# Designing a minibinder for a 4VR domain protein

The binder covers a largely helical surface of the 4-vinyl reductase 4VR domain-containing protein from a Candidatus Firestonebacteria bacterium. Aromatic and methionine side chains lie along this surface, with loops and a few polar groups around them.

Target sequence, possibly one domain of the full protein: MPADNSNIKGSCIKSVCEFVKADAGEQKWQQIIEKLPALDRAAFFGVILPSKWYPIESYFNLLREIEKQIGGAARPDLGIEIGKKIIADGLNSFYRMMMGILNTSWILTKAPSLWKMYFDKETLTILHVSDGRLEVKIDTPLDPPKMYCCAVMGGILQALESSGGRQCRGQEVKCRANHEACCEYHLTWQMK

Starting binder, 64 residues: SELQELLDELRAHENIHSDLVIFFVEQGITGEQLEIILKRNAKYFSKEEYEIIERIIKYLKENE

Folding the sequences together gives this model.
Amino acid sequence: MPADNSNIKGSCIKSVCEFVKADAGEQKWQQIIEKLPALDRAAFFGVILPSKWYPIESYFNLLREIEKQIGGAARPDLGIEIGKKIIADGLNSFYRMMMGILNTSWILTKAPSLWKMYFDKETLTILHVSDGRLEVKIDTPLDPPKMYCCAVMGGILQALESSGGRQCRGQEVKCRANHEACCEYHLTWQMK
Amino acid sequence: SELQELLDELRAHENIHSDLVIFFVEQGITGEQLEIILKRNAKYFSKEEYEIIERIIKYLKENE
């Protein structure tokens, strides 16, 4: 395999599949899969295994095709919506297992390690955290599509909302999809 | 190490719930905490996975 094998956990892709089927139907999901390159199509055809690692390039191609077939100007927040679905699903499983055992605010302190559970070659770094403000950087070995960057921001927004944040807002101030050095996100929220 | 061998054995089962257990152990969960998690979530693990996690619990309790 290539030396830069960057991978994403199948549970994330399963959440994307569920999102697309709920949003645009089973037939549209099949149409999207059918347009992928053969190797990528084989990876996602049939059952998506939640614990399996999938090539991140295949995931990027999936997101490009989703943008093409159901995205665009009519759906400016599609990437954010997808990212929120992914993290909502992941947090439900996480909280179910840890209920009553670990502090629920723990996610922010363990975010870099949680990121590695889902993205084996990416690094999430907390640049700044204070009441109502978060600055985070993500380093990826490959240039992502814009929808990936939007989905990452959507996921961070969902994690903040699930932790009690109100009126959460975010901006990507540096973006690898624009050929900058990393993806950097600045987020704010109001405390309850 | 014996712990790493147990975690690798568990990882081979390709179960997202076992992946969460591995994560918790890597972040320093106690054997008592893991025992509670296992008992509350037993339905998500095969017999083989359950037995591996019990061995992890034993290891953690003996090395705390």

All structures and effects on binding described here are computed by a model, and none is measured. Each candidate adds substitutions to the best design so far, called the reference, and is compared with it.

## F24K

Can lysine replace F24 in the binder's second helix?

Prediction: F24K is predicted to impair binding severely. The phenylalanine rests against target F94, M97 and M98, whereas the lysine candidate has no reliable placement. A charged group is probably costly among these nonpolar side chains. F24 stays.

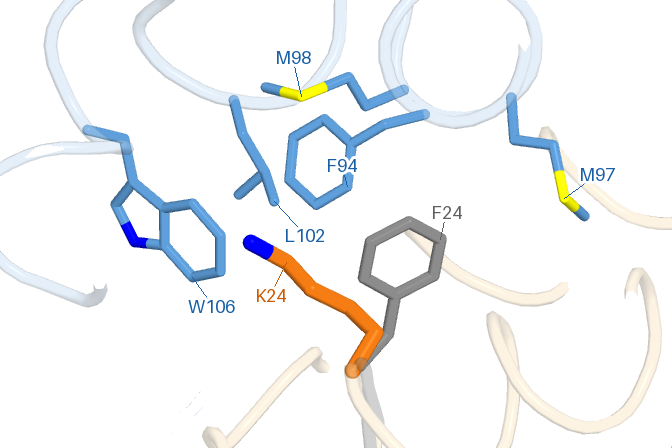
F24K laid onto the reference pose beside target F94, M97 and M98, with the old side chain in gray, the new one in orange and target residues in blue. Throughout, dashed lines are the polar contacts of just the one model drawn; the discussion ignores those that don't recur across predictions.

## F23A

What happens when the neighboring binder residue, F23, shrinks to alanine?

Prediction: The predicted effect is negative. The ring reaches target F94, W106, S113, L114 and M117, and without it the model cannot place the binder with confidence. A methyl group presumably leaves much of that space empty, and F23 is retained.

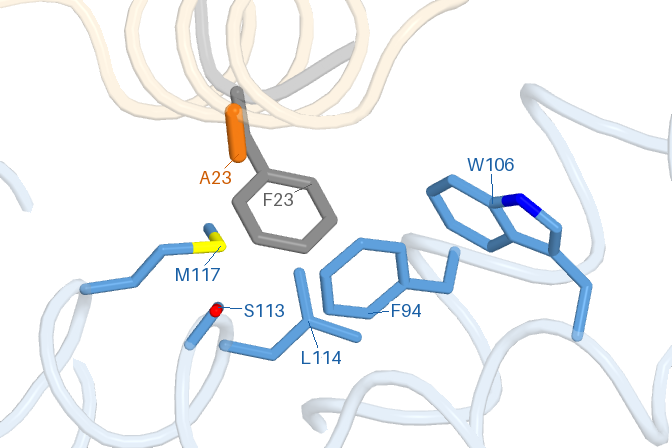
F23A with target F94, W106, S113, L114 and M117.

## F23M + I37L

How does methionine at binder position 23 fare together with leucine at 37, in the third helix?

Prediction: This pair is predicted to impair binding and is dropped. In the reference, F23 meets the patch around target F94 and W106, while I37 touches target M97 and I101. Both replacements remain hydrophobic but change shape. The candidate's pose is uncertain, and neither substitution can be blamed alone.

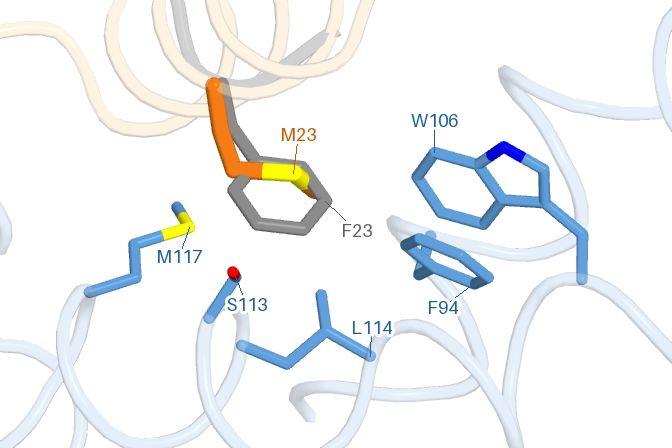
F23M near target F94, W106, L114 and M117.

## F23V + Q27L

What follows from placing valine and leucine a turn apart on the binder's second helix?

Prediction: The effect on predicted binding is negative, so the reference stands. Valine is much shorter than F23, and leucine cannot make the hydrogen bond that Q27 offers target K110 while lying against target W106. Either change could matter, but no dependable pose emerges to distinguish them.

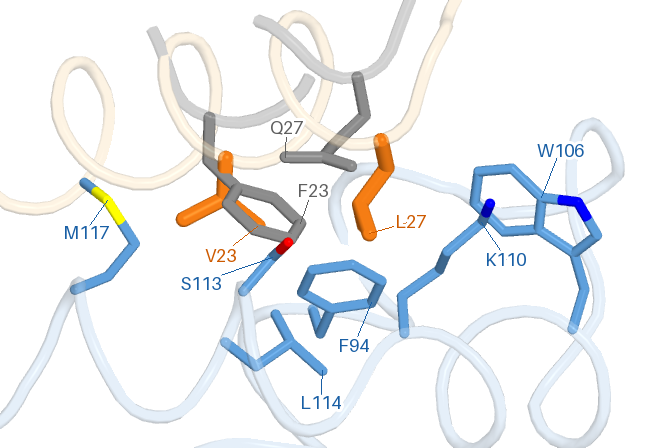
F23V + Q27L with target F94, W106, K110 and L114.

## E14L

Does it matter whether binder loop position 14 carries glutamate or leucine?

Prediction: E14L is predicted to improve binding. Both side chains only graze target S51, so the contacts do not explain the gain. Removing the charge might influence the loop or its surroundings. This candidate becomes the reference.

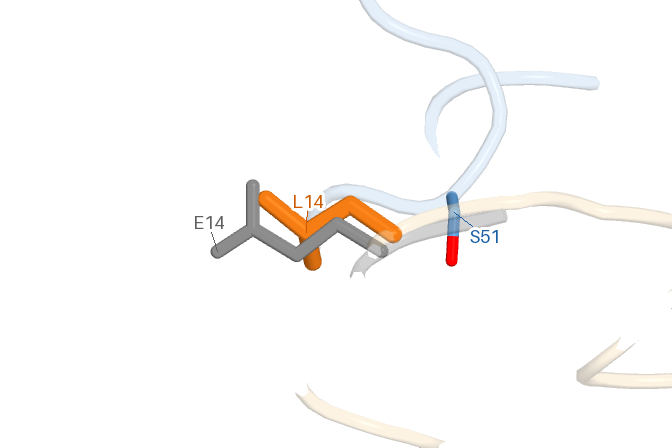
E14L beside target S51.

## F23M

What does methionine at binder position 23 do without an accompanying substitution?

Prediction: On its own, F23M is predicted to impair binding. M23 still touches target F94 and W106 but gives up target S113, L114 and M117. Elsewhere, binder I16 gains target M117 and binder F24 gains target M98, while binder F45 loses target M97. A flexible chain apparently covers this patch less fully than a broad ring, and F23 remains.

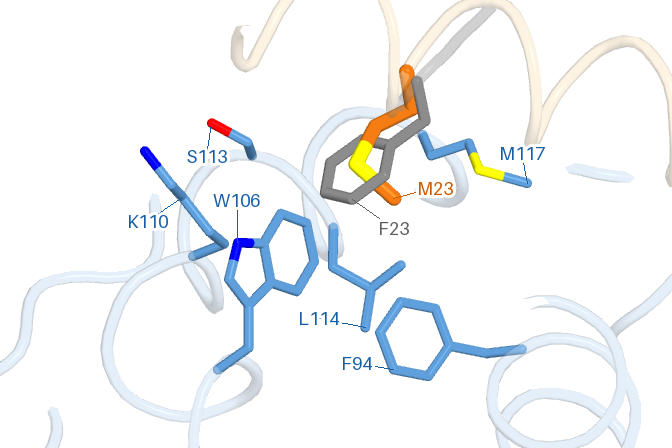
F23M among target F94, W106, S113, L114 and M117.

## Y44F

What is the effect of removing the hydroxyl from binder Y44, in the third helix?

Prediction: Predicted binding is essentially unchanged. Tyrosine leans against target R96, while phenylalanine makes no lasting contact with the target. This suggests that the R96 contact contributes little. The reference keeps Y44.

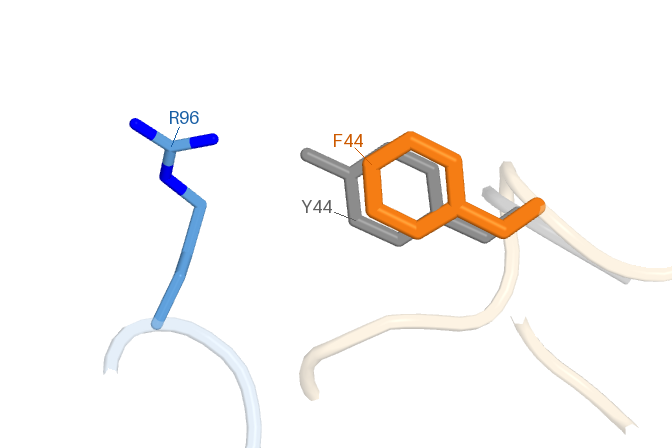
Y44F near target R96.

## F23K

Can the long side chain of lysine serve at binder position 23?

Prediction: The predicted effect is strongly negative. The model finds no trustworthy arrangement to replace the ring's contacts with target F94, W106, L114 and M117. Lysine probably combines poor coverage with the cost of burying a charge, and nearby target K110 may repel it. The substitution is discarded.

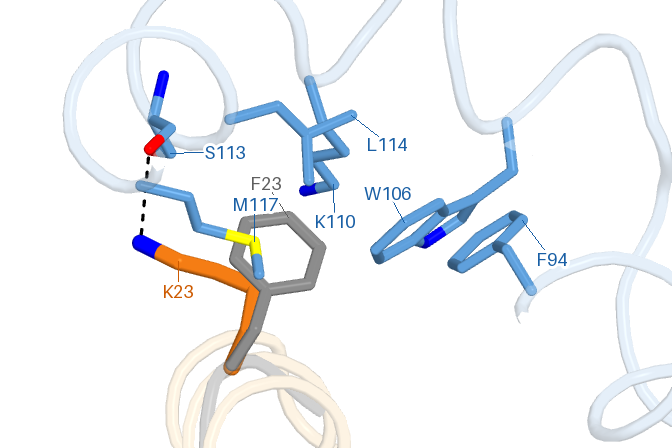
F23K with target F94, W106, K110, L114 and M117.

## I36M + Y44E

How does the binder respond to methionine at 36 and glutamate at 44, both in its third helix?

Prediction: Together they are predicted to improve binding. M36 touches target I101, as isoleucine does, while E44 gives up the tyrosine's contact with target R96 and finds no stable partner. Binder F24 gains contact with target M98 and W106, and binder R40 with target I101. Binder I37 and F45 both lose target M97.

The interface may settle into a better fit, and a negative charge may suit the neighborhood of R96 even without a salt bridge. Neither substitution is tested alone, and both enter the new reference.

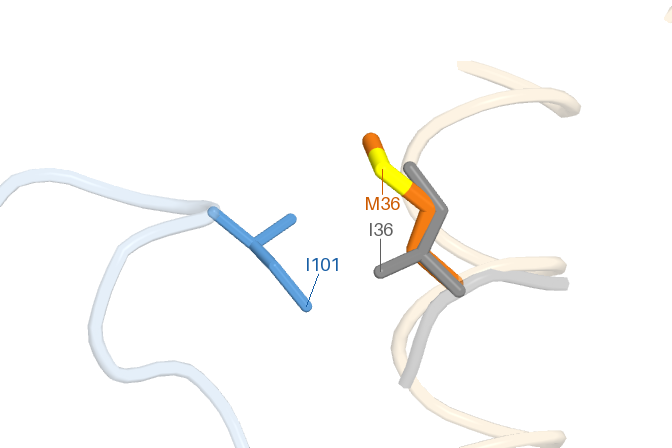
I36M next to target I101.

## F24W

How does the larger ring system of tryptophan fare at binder position 24?

Prediction: F24W is predicted to impair binding. W24 keeps the phenylalanine's contacts with target F94, M98, L102 and W106 and adds target M97, which binder F45 also regains. The contacts therefore do not account for the decline, although the extra bulk may strain the fit. F24 is kept.

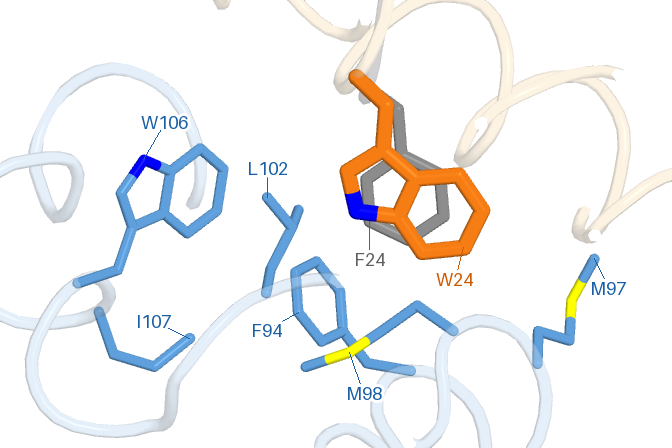
F24W among target F94, M97, M98, L102 and W106.

## L14I + R40Q

What comes of pairing isoleucine in the binder's loop with glutamine in its third helix?

Prediction: A large negative effect is predicted. R40 hydrogen-bonds to the backbone of target M99 and lies against target I101, whereas the shorter Q40 only brushes target M97 and M99. I14, like leucine, hardly meets target S51. Binder N15 gains a backbone hydrogen bond to S51, and binder I16 loses target P50.

Losing the arginine's reach is a plausible cause, but the branched isoleucine could also disturb the loop. Neither substitution is carried forward.

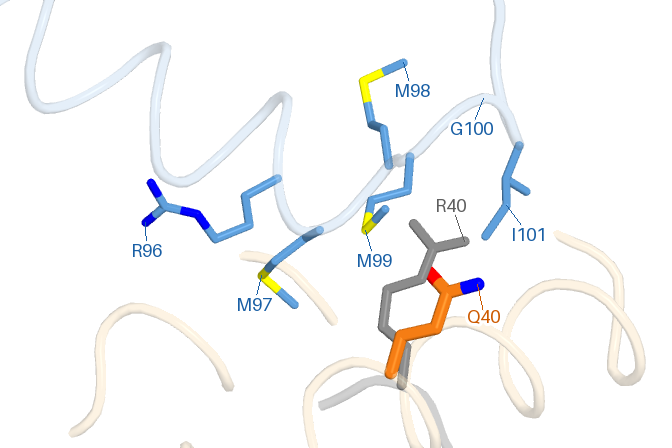
R40Q beside target M97, M99, G100 and I101.

## I37M

Does methionine suit position 37 of the binder's third helix?

Prediction: The predicted effect is negative. M37 keeps the isoleucine's contact with target I101 and also reaches target M97, but binder N41 loses its hydrogen bond to the M97 backbone. The added nonpolar contact may come at the expense of that polar one. I37 stays.

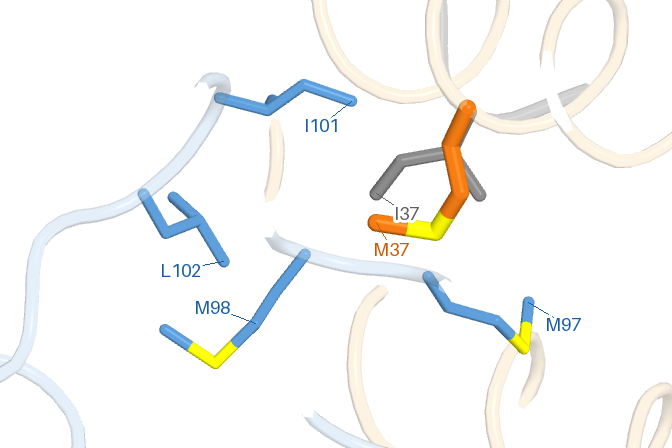
I37M with target M97, M98, I101 and L102.

## N15H + F23L

What happens with histidine at binder loop position 15 and leucine at 23?

Prediction: The combination is predicted to impair binding sharply and is set aside. In the reference, N15 only skims target S51, while F23 contacts target F94, S113, L114 and M117. The candidate cannot be positioned reliably. Loss of the ring would fit the other results at 23, though histidine may contribute.

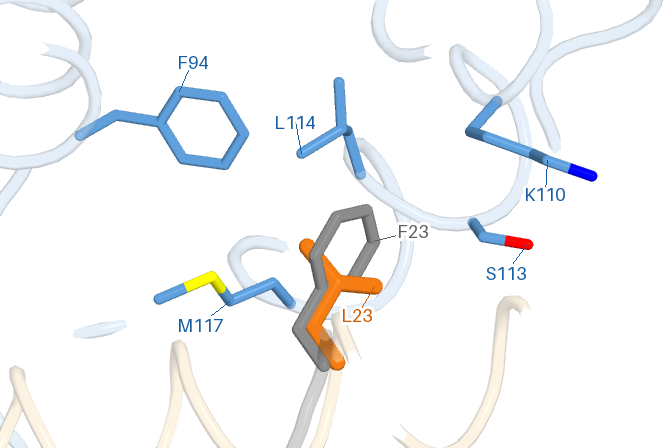
F23L near target F94, S113, L114 and M117.

## I16S

Can a small polar residue stand in for I16 in the binder's second helix?

Prediction: The predicted effect of I16S is large and negative. Isoleucine sits against the nonpolar ring of target P50, and with serine the binder's placement becomes uncertain. This modest-looking contact may anchor one end of the helix. I16 is retained.

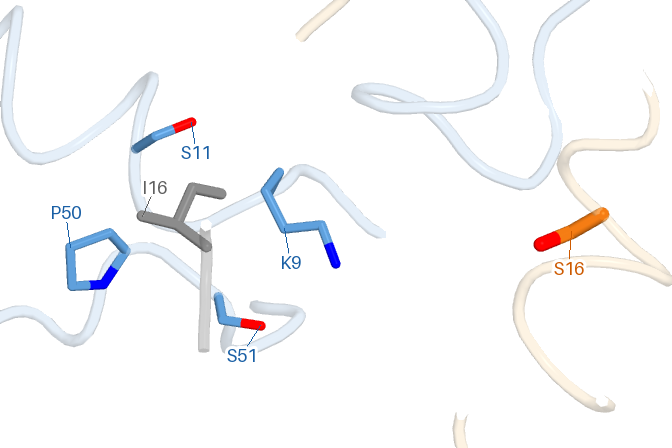
I16S laid onto the reference pose beside target K9, S11, P50 and S51.

## L14P

How does proline behave at binder loop position 14?

Prediction: L14P is predicted to impair binding. Proline, like leucine, makes only glancing contact with target S51, and binder N15 gains a backbone hydrogen bond to that residue. These contacts leave the result unexplained, though proline may restrict the loop unfavorably. L14 remains.

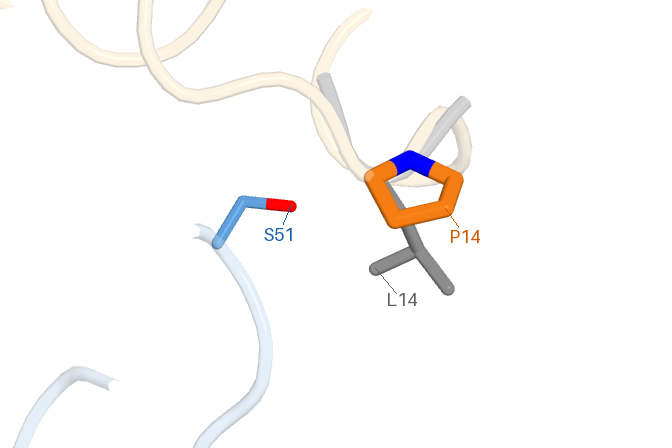
L14P beside target S51.

## L20E

What does glutamate do in place of L20, within the binder's second helix?

Prediction: L20E is predicted to improve binding. Leucine contacts target S93, F94, M97 and M117. Glutamate gives up the methionines, stays against S93 and F94, and adds a hydrogen bond to S93. Binder F23 gains target I107 and K110, and binder F45 regains target M97.

The carboxylate is probably accommodated because it has a polar partner, while the carbon portion of the side chain can still lie against F94. This candidate becomes the reference.

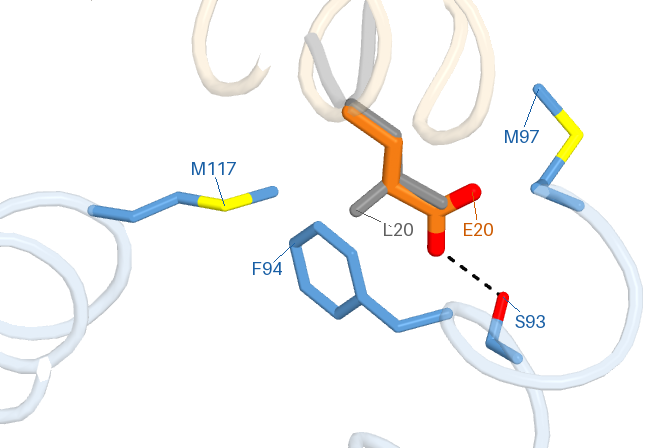
L20E with target S93, F94, M97 and M117.

## The resulting design

The best design overall carries E14L + L20E + I36M + Y44E. It is predicted to bind far better than the starting binder, and its interface is modelled with confidence.

Final sequence: SELQELLDELRAHLNIHSDEVIFFVEQGITGEQLEMILKRNAKEFSKEEYEIIERIIKYLKENE

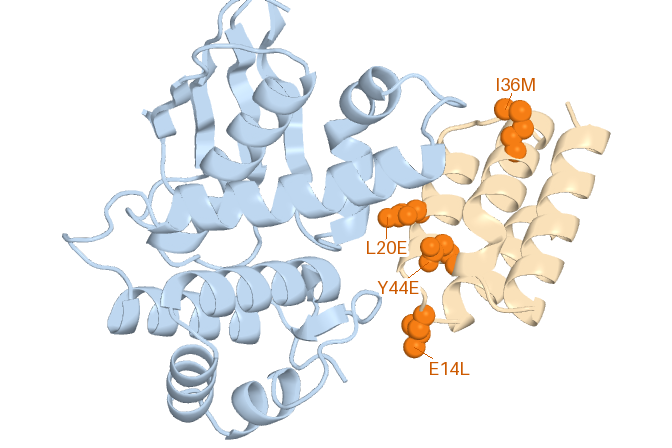
The whole final complex, with the target in pale blue, the binder in pale orange and the side chains that differ from the start as orange spheres.

## What this target wants from a binder

The predictions favor phenylalanines at binder positions 23 and 24, covering the hydrophobic surface around target F94 and W106. F23 extends toward target L114 and M117, and F24 toward target M97, M98 and L102. They disfavor lysine at either position, smaller or more flexible side chains at 23, and tryptophan at 24.

Around this core, they favor isoleucine over serine at binder position 16, against target P50, and isoleucine over methionine at 37, against target I101. Leucine is preferred to glutamate or proline at 14, for reasons the contacts do not reveal. M36 and E44 are supported only as a pair.

Polar side chains appear to do well where they have partners. The predictions favor glutamate at binder position 20, hydrogen-bonded to target S93. They also suggest preserving the bonds from binder R40 and N41 to the backbone of target M99 and M97, although neither residue is changed alone. Binder D19 pairs with target K9 and S51 in both the starting and final models but remains untested. Avoid adding bulk simply to touch more of the target, since both F24W and I37M widen their contacts yet are predicted to impair binding.